# Tuning a minibinder against NADH-quinone oxidoreductase subunit C

The target was NADH-quinone oxidoreductase subunit C from a Candidatus Bathyarchaeota archaeon. The site combined an exposed beta strand, the loop leading into it and the N-terminal helix.

Target sequence: MIEVLNSLRDLLGSDLFDFYRDRYGRYYLLTKAERILDVVGLIVKFDGRFIALSANDLGSLGFELIYHFDFSGFGEPHVVSIKVRVSRENPVIKSIVNIVEAANWAEREIMELMGVKFEGHPDPRRLFLPYAWPKEEVA

Starting minibinder, 84 residues: SKELERLKKKVEKKLERFANELNKKYGSDFKLEVEFYEDGRVAFFFYLKGELQYLKTGIEDPEDKEKIEEFLDEFFDRVEELIR

In silico complex, binder last:
């Protein structure tokens, strides 16, 4: 993990705002939303595999997106979670699907549930609601 | 500036002393680093055996010695919590 983590630090520089390893040995970092393609590109170079994308509603602070990657090529599974934040007023981030095809459904789910827009997503159609679904039945 | 470089060297020396104390106490290979960014922020780094374990950025005025010392003390407390 040393090479992966040092490369992420060198890539991000001052855009690496926070980093910690939890008690379960999982790694978390916080960076700018604008750096997400740079980070994911580096992770893929190190044979990181996309696990999941989650999102938290932070109220007035906006939304926090967490991209989870696995690095099993270093002997044991190592999870690295990339945190980025988007504002509530302009909740937009670049899609990672052109780098990581497996993120397609996760981004669509977040778009539908949270209203976050993923720029360049190849199919932003609604995941959970059929075409022409009545509003009253969605509530 | 020369004042900022002197402050950086003092902070680096404190980090080295603290790391030496931790390494003696726990028999390990801890390393602590500081970065002063161009945007005025300061970041402290904690490594175990060459692997980054913890990083915290803060302070928007790197020439405020009292604020740097407070942030450094908080960083030391957090590092000790992580080692326990």
């Amino acid at each position: 993990m040393i090479e992966v983590l040092n490369s992420l630090r060198d890539l991000l520089g001052s855009d690496l705002f926070d980093f910690y390893r939890d008690r379960y040995g999982r790694y978390y970092l916080l960076t700018k939303a604008e750096r997400i393609l740079d980070v994911v590109g580096l992770i893929v170079k190190f044979d990181g595999r996309f696990i999941a994308l989650s999102a938290n509603d932070l109220g007035s602070l906006g939304f926090e997106l967490i991209y989870h990657f696995d690095f099993s090529g270093f002997g044991e599974p190592h999870v690295v979670s990339i945190k980025v934040r988007v504002s509530r007023e302009n909740p937009v981030i670049k899609s990672i699907v052109n780098i990581v095809e497996a993120a397609n459904w996760a981004e669509r789910e977040i778009m539908e549930l949270m209203g976050v827009k993923f720029e360049g997503h190849p199919d932003p159609r609604r995941l959970f609601l059929p075409y022409a679904w009545p509003k009253e039945e969605v509530a | 500036s020369k004042e900022l470089e002197r402050l950086k060297k003092k902070v680096e020396k404190k980090l080295e002393r603290f790391a030496n104390e931790l390494n003696k106490k726990y028999g390990s290979d801890f390393k602590l680093e500081v970065e002063f960014y161009e945007d005025g922020r300061v970041a402290f780094f904690f490594y175990l055996k060459g692997e980054l374990q913890y990083l915290k950025t803060g302070i928007e005025d790197p020439e405020d010695k009292e604020k740097i010392e407070e942030f450094l003390d908080e960083f030391f407390d957090r590092v000790e919590e992580l080692i326990r």

The binder's third strand paired with the target strand running from F17 to R21, while side chains from its first two strands reached target R9 in the helix and S14 in the loop. Each mutant was compared with the parent sequence, meaning the best design up to that point. All structures and binding effects here were computed, not measured, and may be mistaken.

## Mutant 1

Four mutations came together: R to N at position 41, Y to W at 47, E to F at 51 and Y to G at 54. Binder R41 had contacted target S14 and F17, Y47 had hydrogen bonded to target R9, and Y54 had grazed target F19 and Y20. Binder E51 had touched target I2, L5 and Y27 and formed a salt bridge with R21.

Computed binding went down sharply, and the set was discarded. The mutant could not be placed reliably on the target, and no single mutation could be blamed.

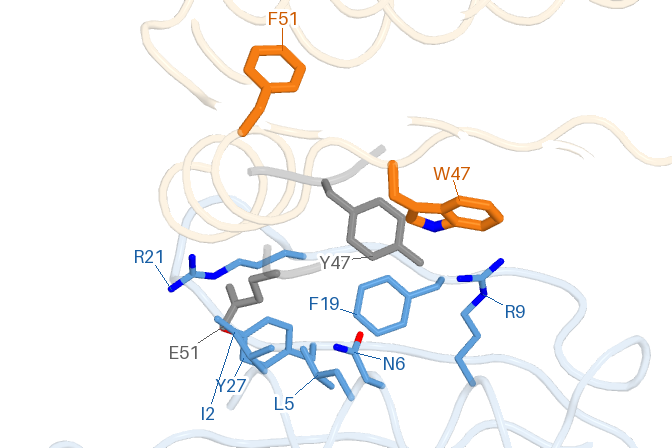
E to F at 51 and Y to W at 47 overlaid on the parent's pose, with old side chains gray, new ones orange, and target I2, L5, N6, R9, F19, R21 and Y27 blue. Here and below, any dashes link polar atoms that lie close in one sampled model; the text follows the consensus of the predictions, so the two can differ.

## Mutant 2

This mutant combined E to D at position 33, Y to M at 37, Y to F at 54 and L to I at 55. On the target, the old residues had respectively paired with R9, touched S14, brushed F19 and Y20, and rested against L16, D18 and F19.

It was expected to be a much weaker binder, so the parent sequence stayed. No dependable complex emerged to show why.

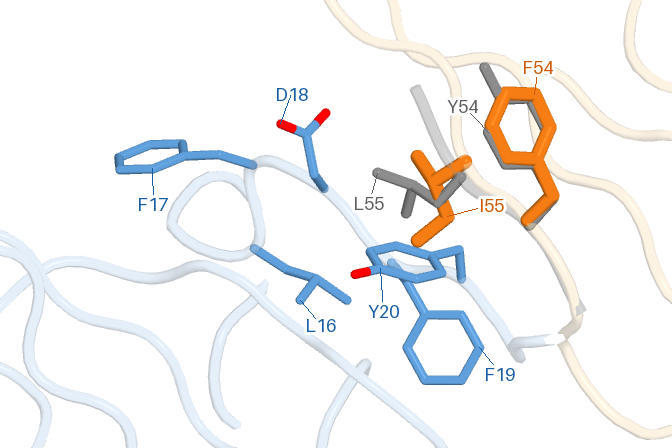
L to I at 55 and Y to F at 54 overlaid on the parent's pose, beside target L16 through Y20.

## Mutant 3

The only mutation was Q to L at position 53, where the binder's backbone had hydrogen bonded to that of target R21. Predicted affinity decreased greatly, and glutamine stayed. The binding mode became uncertain, which the old contact did not explain, since leucine has the same backbone groups.

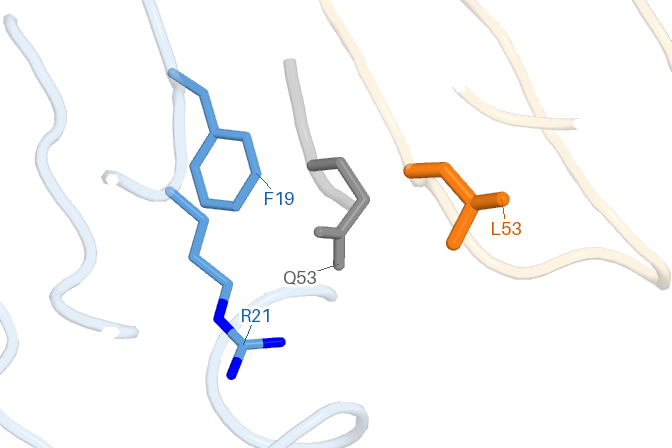
Q to L at 53, with target F19 and R21.

## Mutant 4

L to E at position 48 changed a second-strand residue with no lasting target contact. Computed binding held about level, and the mutation was not adopted. E48 also stayed off the target, while a new hydrogen bond from the backbone of binder G50 to target N6 brought no evident benefit.

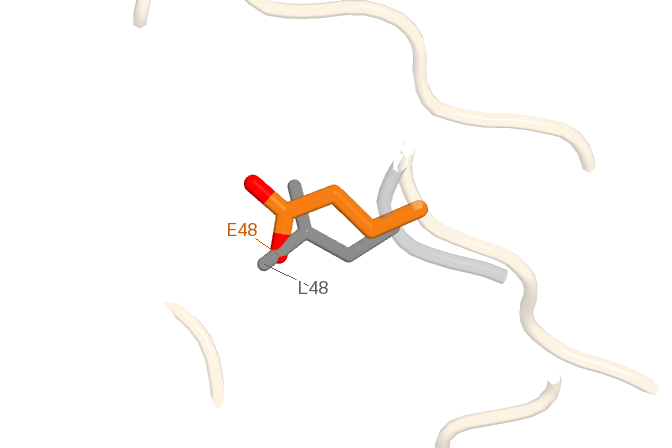
L to E at 48, with no target residue close enough to draw.

## Mutant 5

Binder L55 had nestled against target L16, D18 and F19 and shared a backbone hydrogen bond with F19. The mutation, L to W at position 55, was predicted to diminish binding severely and was rejected. No trustworthy placement was found, but the large indole probably could not fit where the two strands met.

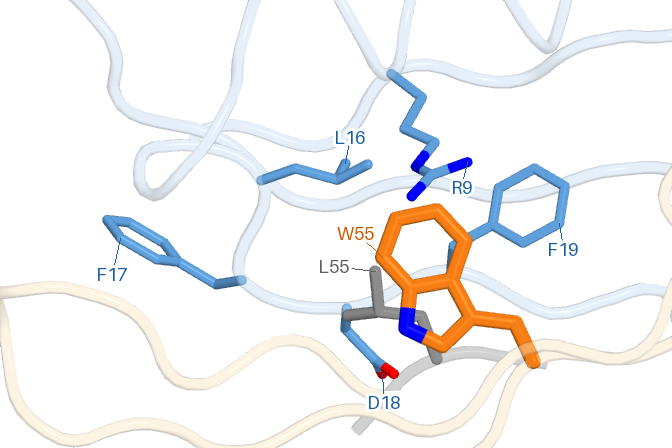
L to W at 55, with target R9 and L16 through F19.

## Mutant 6

E to D at position 33 shortened a side chain that had formed a salt bridge with target R9. Predicted affinity was essentially unchanged, and the parent sequence stood. D33 made no steady contact, so the bridge seemed dispensable, perhaps because binder E35 offered that arginine another partner.

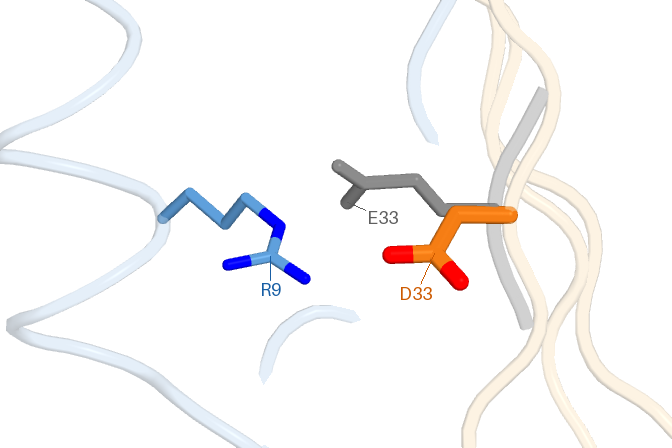
E to D at 33, with target R9.

## Mutant 7

E to K at position 3 reversed a charge in the binder's first helix, outside the interface. It was expected neither to help nor to hurt, and was left behind. The lysine did not engage the target either.

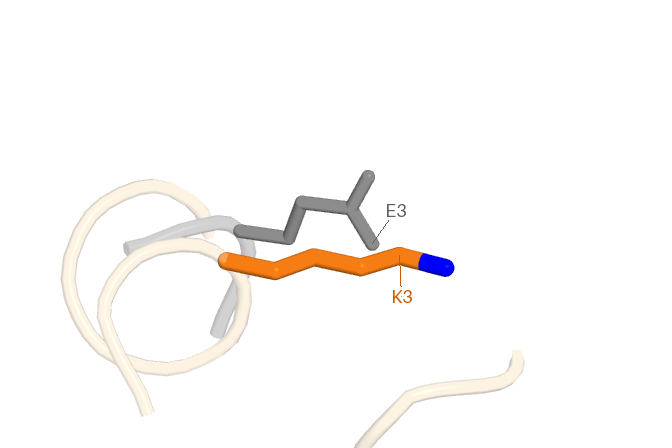
E to K at 3, with no target residue near enough to show.

## Mutant 8

L to F at position 52 replaced a leucine that had leaned on target F19. Computed binding fell steeply, so the parent sequence was retained. With no reliable complex to inspect, one guess is that a rigid ring fitted poorly beside the target's own phenylalanine.

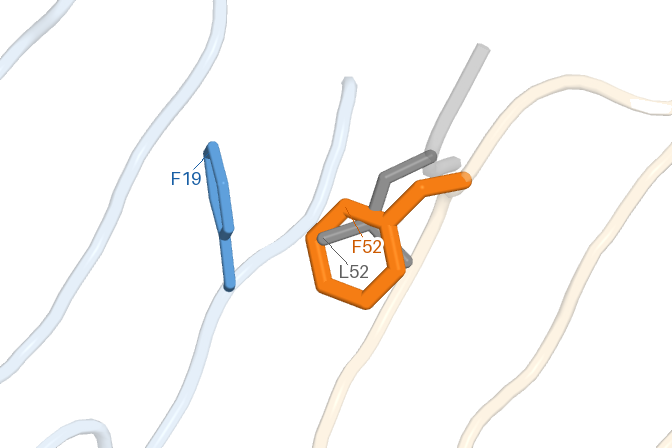
L to F at 52, with target F19.

## Mutant 9

Here the mutations were E to D at position 33, F to A at 45, Q to I at 53 and K to G at 56. Binder E33 and F45 had contacted target R9, Q53 had paired with the backbone of target R21, and K56 had lacked a steady partner.

The set was expected to hurt binding and was dropped. Its placement was uncertain. Since D33 alone had been neutral, suspicion fell on the other three mutations or their combination.

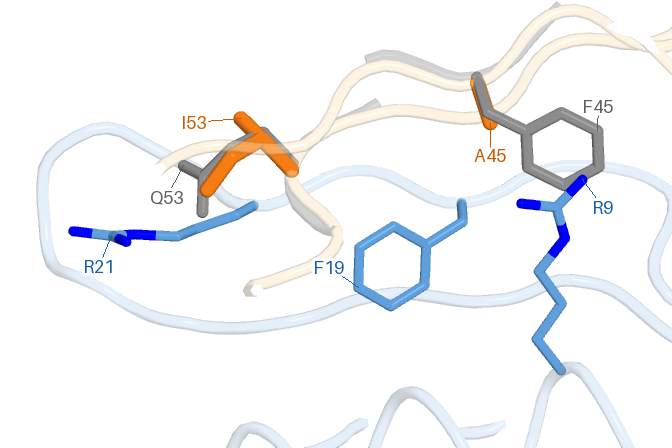
Q to I at 53 and F to A at 45, with target R9, F19 and R21.

## Mutant 10

L to V at position 55 took one carbon from the side chain lying against target L16, D18 and F19. Predicted affinity increased greatly, and this mutant became the parent sequence.

V55 still touched target L16 and F19 and kept the backbone bond to F19. Binder D39 gained a hydrogen bond to target S14, and binder R41 a salt bridge to target D15. A hydrogen bond from binder T57 shifted from the backbone of target F17 to that of L16, while binder E33 let go of target R9.

Valine is compact and favors beta strands, so it may have let the sheet settle against the target's loop. Isoleucine is also beta-branched, but its effect in mutant 2 was confounded by other mutations.

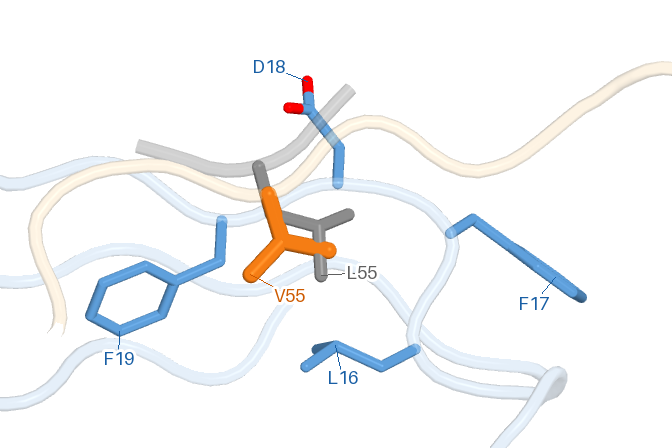
L to V at 55, with target L16, F17, D18 and F19.

## Mutant 11

This mutant carried D to Q at position 39, G to F at 50, E to Y at 51 and K to M at 56. Binder D39 had bonded to target S14, and E51 had engaged target I2, L5, R21 and Y27. Binder G50 had only skimmed target I2, as K56 had target F17 and D18.

The combination was predicted to diminish binding drastically and was not kept. No clear binding mode remained. Adjacent aromatics may have crowded the target helix, though the lost charges could also have mattered.

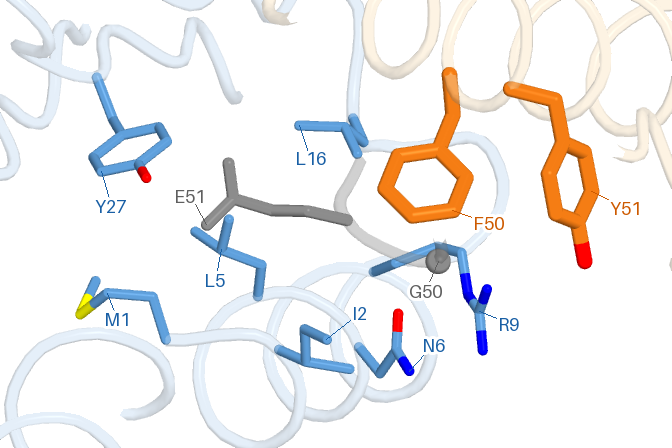
E to Y at 51 and G to F at 50 overlaid on the parent's pose, near target residues including I2, L5, N6 and Y27.

## Mutant 12

D to N at position 39 came with R to K at 41, Q to L at 53 and I to V at 83. Binder D39 and R41 had held the target loop at S14, with R41 also reaching D15. Binder Q53 had paired with target R21, and I83 lay outside the interface.

Computed binding went down, leaving the parent sequence in place. N39 kept its hydrogen bond, K41 merely rested against target S14, and L53 added packing against target R21. Salt bridges appeared from binder E33 and K56 to target R9 and D18, respectively, while binder E51 lost touch with target L5. These mixed changes singled out no cause.

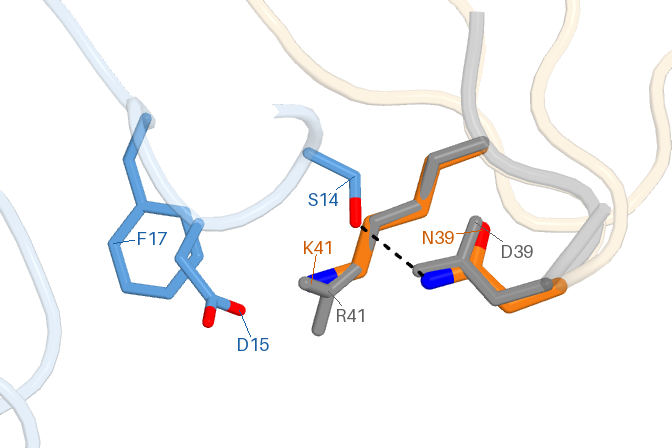
R to K at 41 and D to N at 39, with target S14, D15 and F17.

## Mutant 13

Q to L at position 53, the backbone partner of target R21, was tested alone in the V55 background. The mutant was expected to be a weaker binder and was set aside.

L53 kept the backbone bond and lay against target R21, and binder E33 regained target R9, but binder E51 again lost target L5. Leucine may have nudged this end of the strand out of position in these surroundings. This mutation could have accounted for the decline in mutant 12.

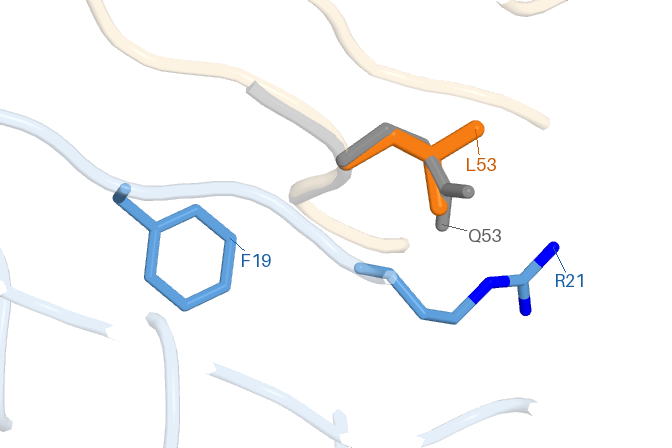
Q to L at 53, beside target F19 and R21.

## Mutant 14

Y to N at position 54 put a small polar residue where a ring had lain against target Y20. Predicted affinity decreased, and tyrosine stayed.

N54 hydrogen bonded to the backbone of target F19, but the Y20 contact disappeared, as did the backbone bond between binder Q53 and target R21. New salt bridges from binder E33 and E35 to target R9 did not compensate. Asparagine, a poor strand former, probably loosened the pairing.

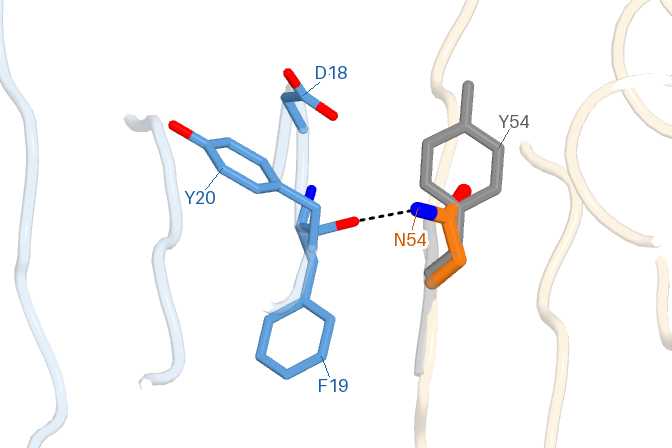
Y to N at 54, with target D18, F19 and Y20.

## Mutant 15

R to K at position 41 replaced an arginine that had touched target S14, bonded to its backbone and formed a salt bridge with D15. Computed binding hardly moved, and the parent sequence was unchanged. K41 retained only the packing against S14, suggesting that arginine's polar contacts added little net benefit.

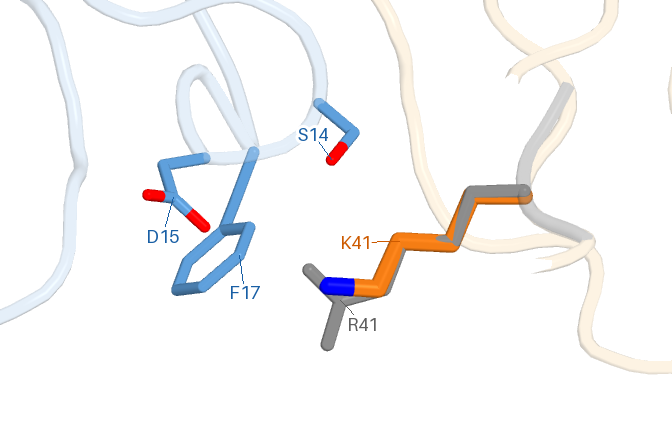
R to K at 41, with target S14, D15 and F17.

## Mutant 16

The mutations were R to W at position 41, F to M at 45, Y to N at 54 and V to A at 55. The old residues' target partners had been, in order, S14 and D15; R9; Y20; and L16 and F19.

This set was expected to hurt badly and was discarded. It gave no credible complex. N54 had already been unfavorable alone, and alanine may have been too small at 55, although that was not tested separately.

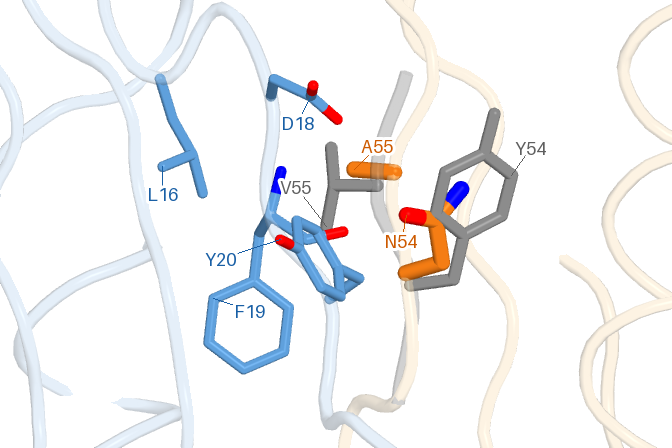
V to A at 55 and Y to N at 54 overlaid on the parent's pose, with target L16, D18, F19 and Y20.

## Mutant 17

Y to L at position 54 exchanged the ring beside target Y20 for an aliphatic side chain. It was predicted to boost binding and joined V55 in the parent sequence.

L54 preserved the Y20 contact, and binder K56 now lay against target D18 and formed a salt bridge with it. Positions 54 and 56 share a face of the strand, so leucine may have made room for the lysine while supplying the nonpolar surface that asparagine lacked.

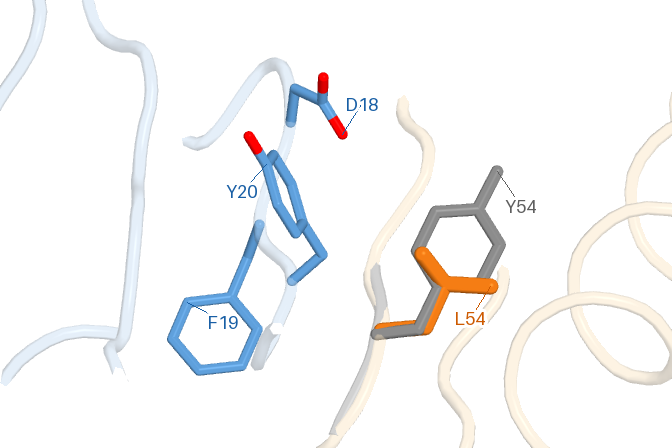
Y to L at 54, with target D18, F19 and Y20.

## Mutant 18

This mutant combined R to K at position 41, L to E at 48, L to M at 52 and Q to L at 53. Binder R41 had engaged target S14 and D15, L48 had lacked a steady partner, L52 had touched target F19, and Q53 had paired with target R21.

Computed binding went up, and all four mutations entered the parent sequence. M52 reached target L5 and R9 as well as F19. K41 kept contact with target S14 and the bridge to D15, E48 grazed target R21, and L53 added packing there to its backbone bond. Binder E33 and E35 gained salt bridges to target R9, while binder E51 lost target L5.

Flexible methionine may have reached where phenylalanine could not, covering target L5 and offsetting the cost of L53. It was never tested alone, however, so the credit belongs to the combination.

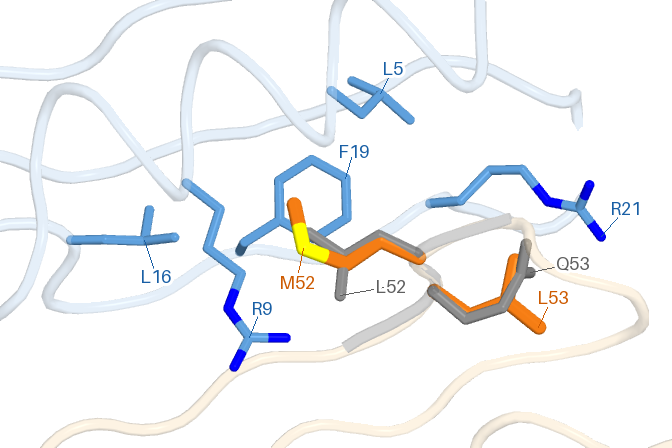
L to M at 52 and Q to L at 53, with target L5, R9, L16, F19 and R21.

## Mutant 19

E to R at position 74 reversed a charge in the binder's second helix, at a residue with no persistent target contact. Predicted affinity stayed about the same, and the mutation was not kept. The arginine likewise found no partner on the target.

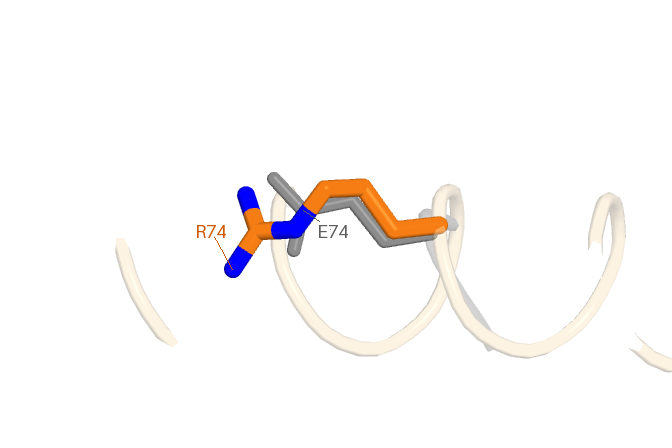
E to R at 74, with no target residue within drawing distance.

## What the predictions favor

The best design was mutant 18, which was expected to be a much stronger binder than the start. It differed by K41, E48, M52, L53, L54 and V55, and its interface was modelled with confidence.

Final sequence: SKELERLKKKVEKKLERFANELNKKYGSDFKLEVEFYEDGKVAFFFYEKGEMLLVKTGIEDPEDKEKIEEFLDEFFDRVEELIR

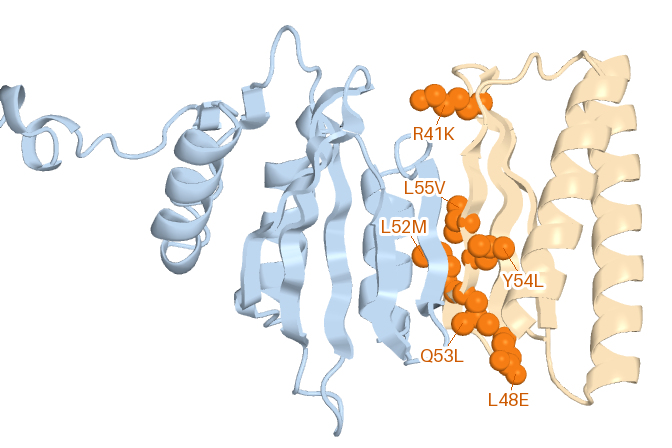
The final complex, with the target pale blue, the binder pale orange and side chains that differ from the start as orange spheres.

The predictions favored a binder strand whose positions 53, 55 and 57 paired backbone to backbone with target R21, F19 and F17. The clearest side-chain preference was for compact valine at 55, against target L16 and F19. Leucine at 54 suited target Y20, with lysine at 56 reaching target D18. Flexible methionine at 52 spanned the target's helix and strand in the best combination, and glutamate at 51 supplied polar partners for target R21 and Y27.

Around that core, binder E33, E35, F45 and Y47 surrounded target R9, while binder Y37, D39 and either lysine or arginine at 41 met the target loop. Peripheral salt bridges were a poor guide to predicted affinity, since some were lost without cost and others appeared in less favored mutants. Charge reversals on the binder's helices made no appreciable difference.

The predictions argued against bulky aromatics at 52 or 55, asparagine at 54, and leucine at 53 on its own. Above all, they favored modestly sized nonpolar side chains that left the strand pairing intact.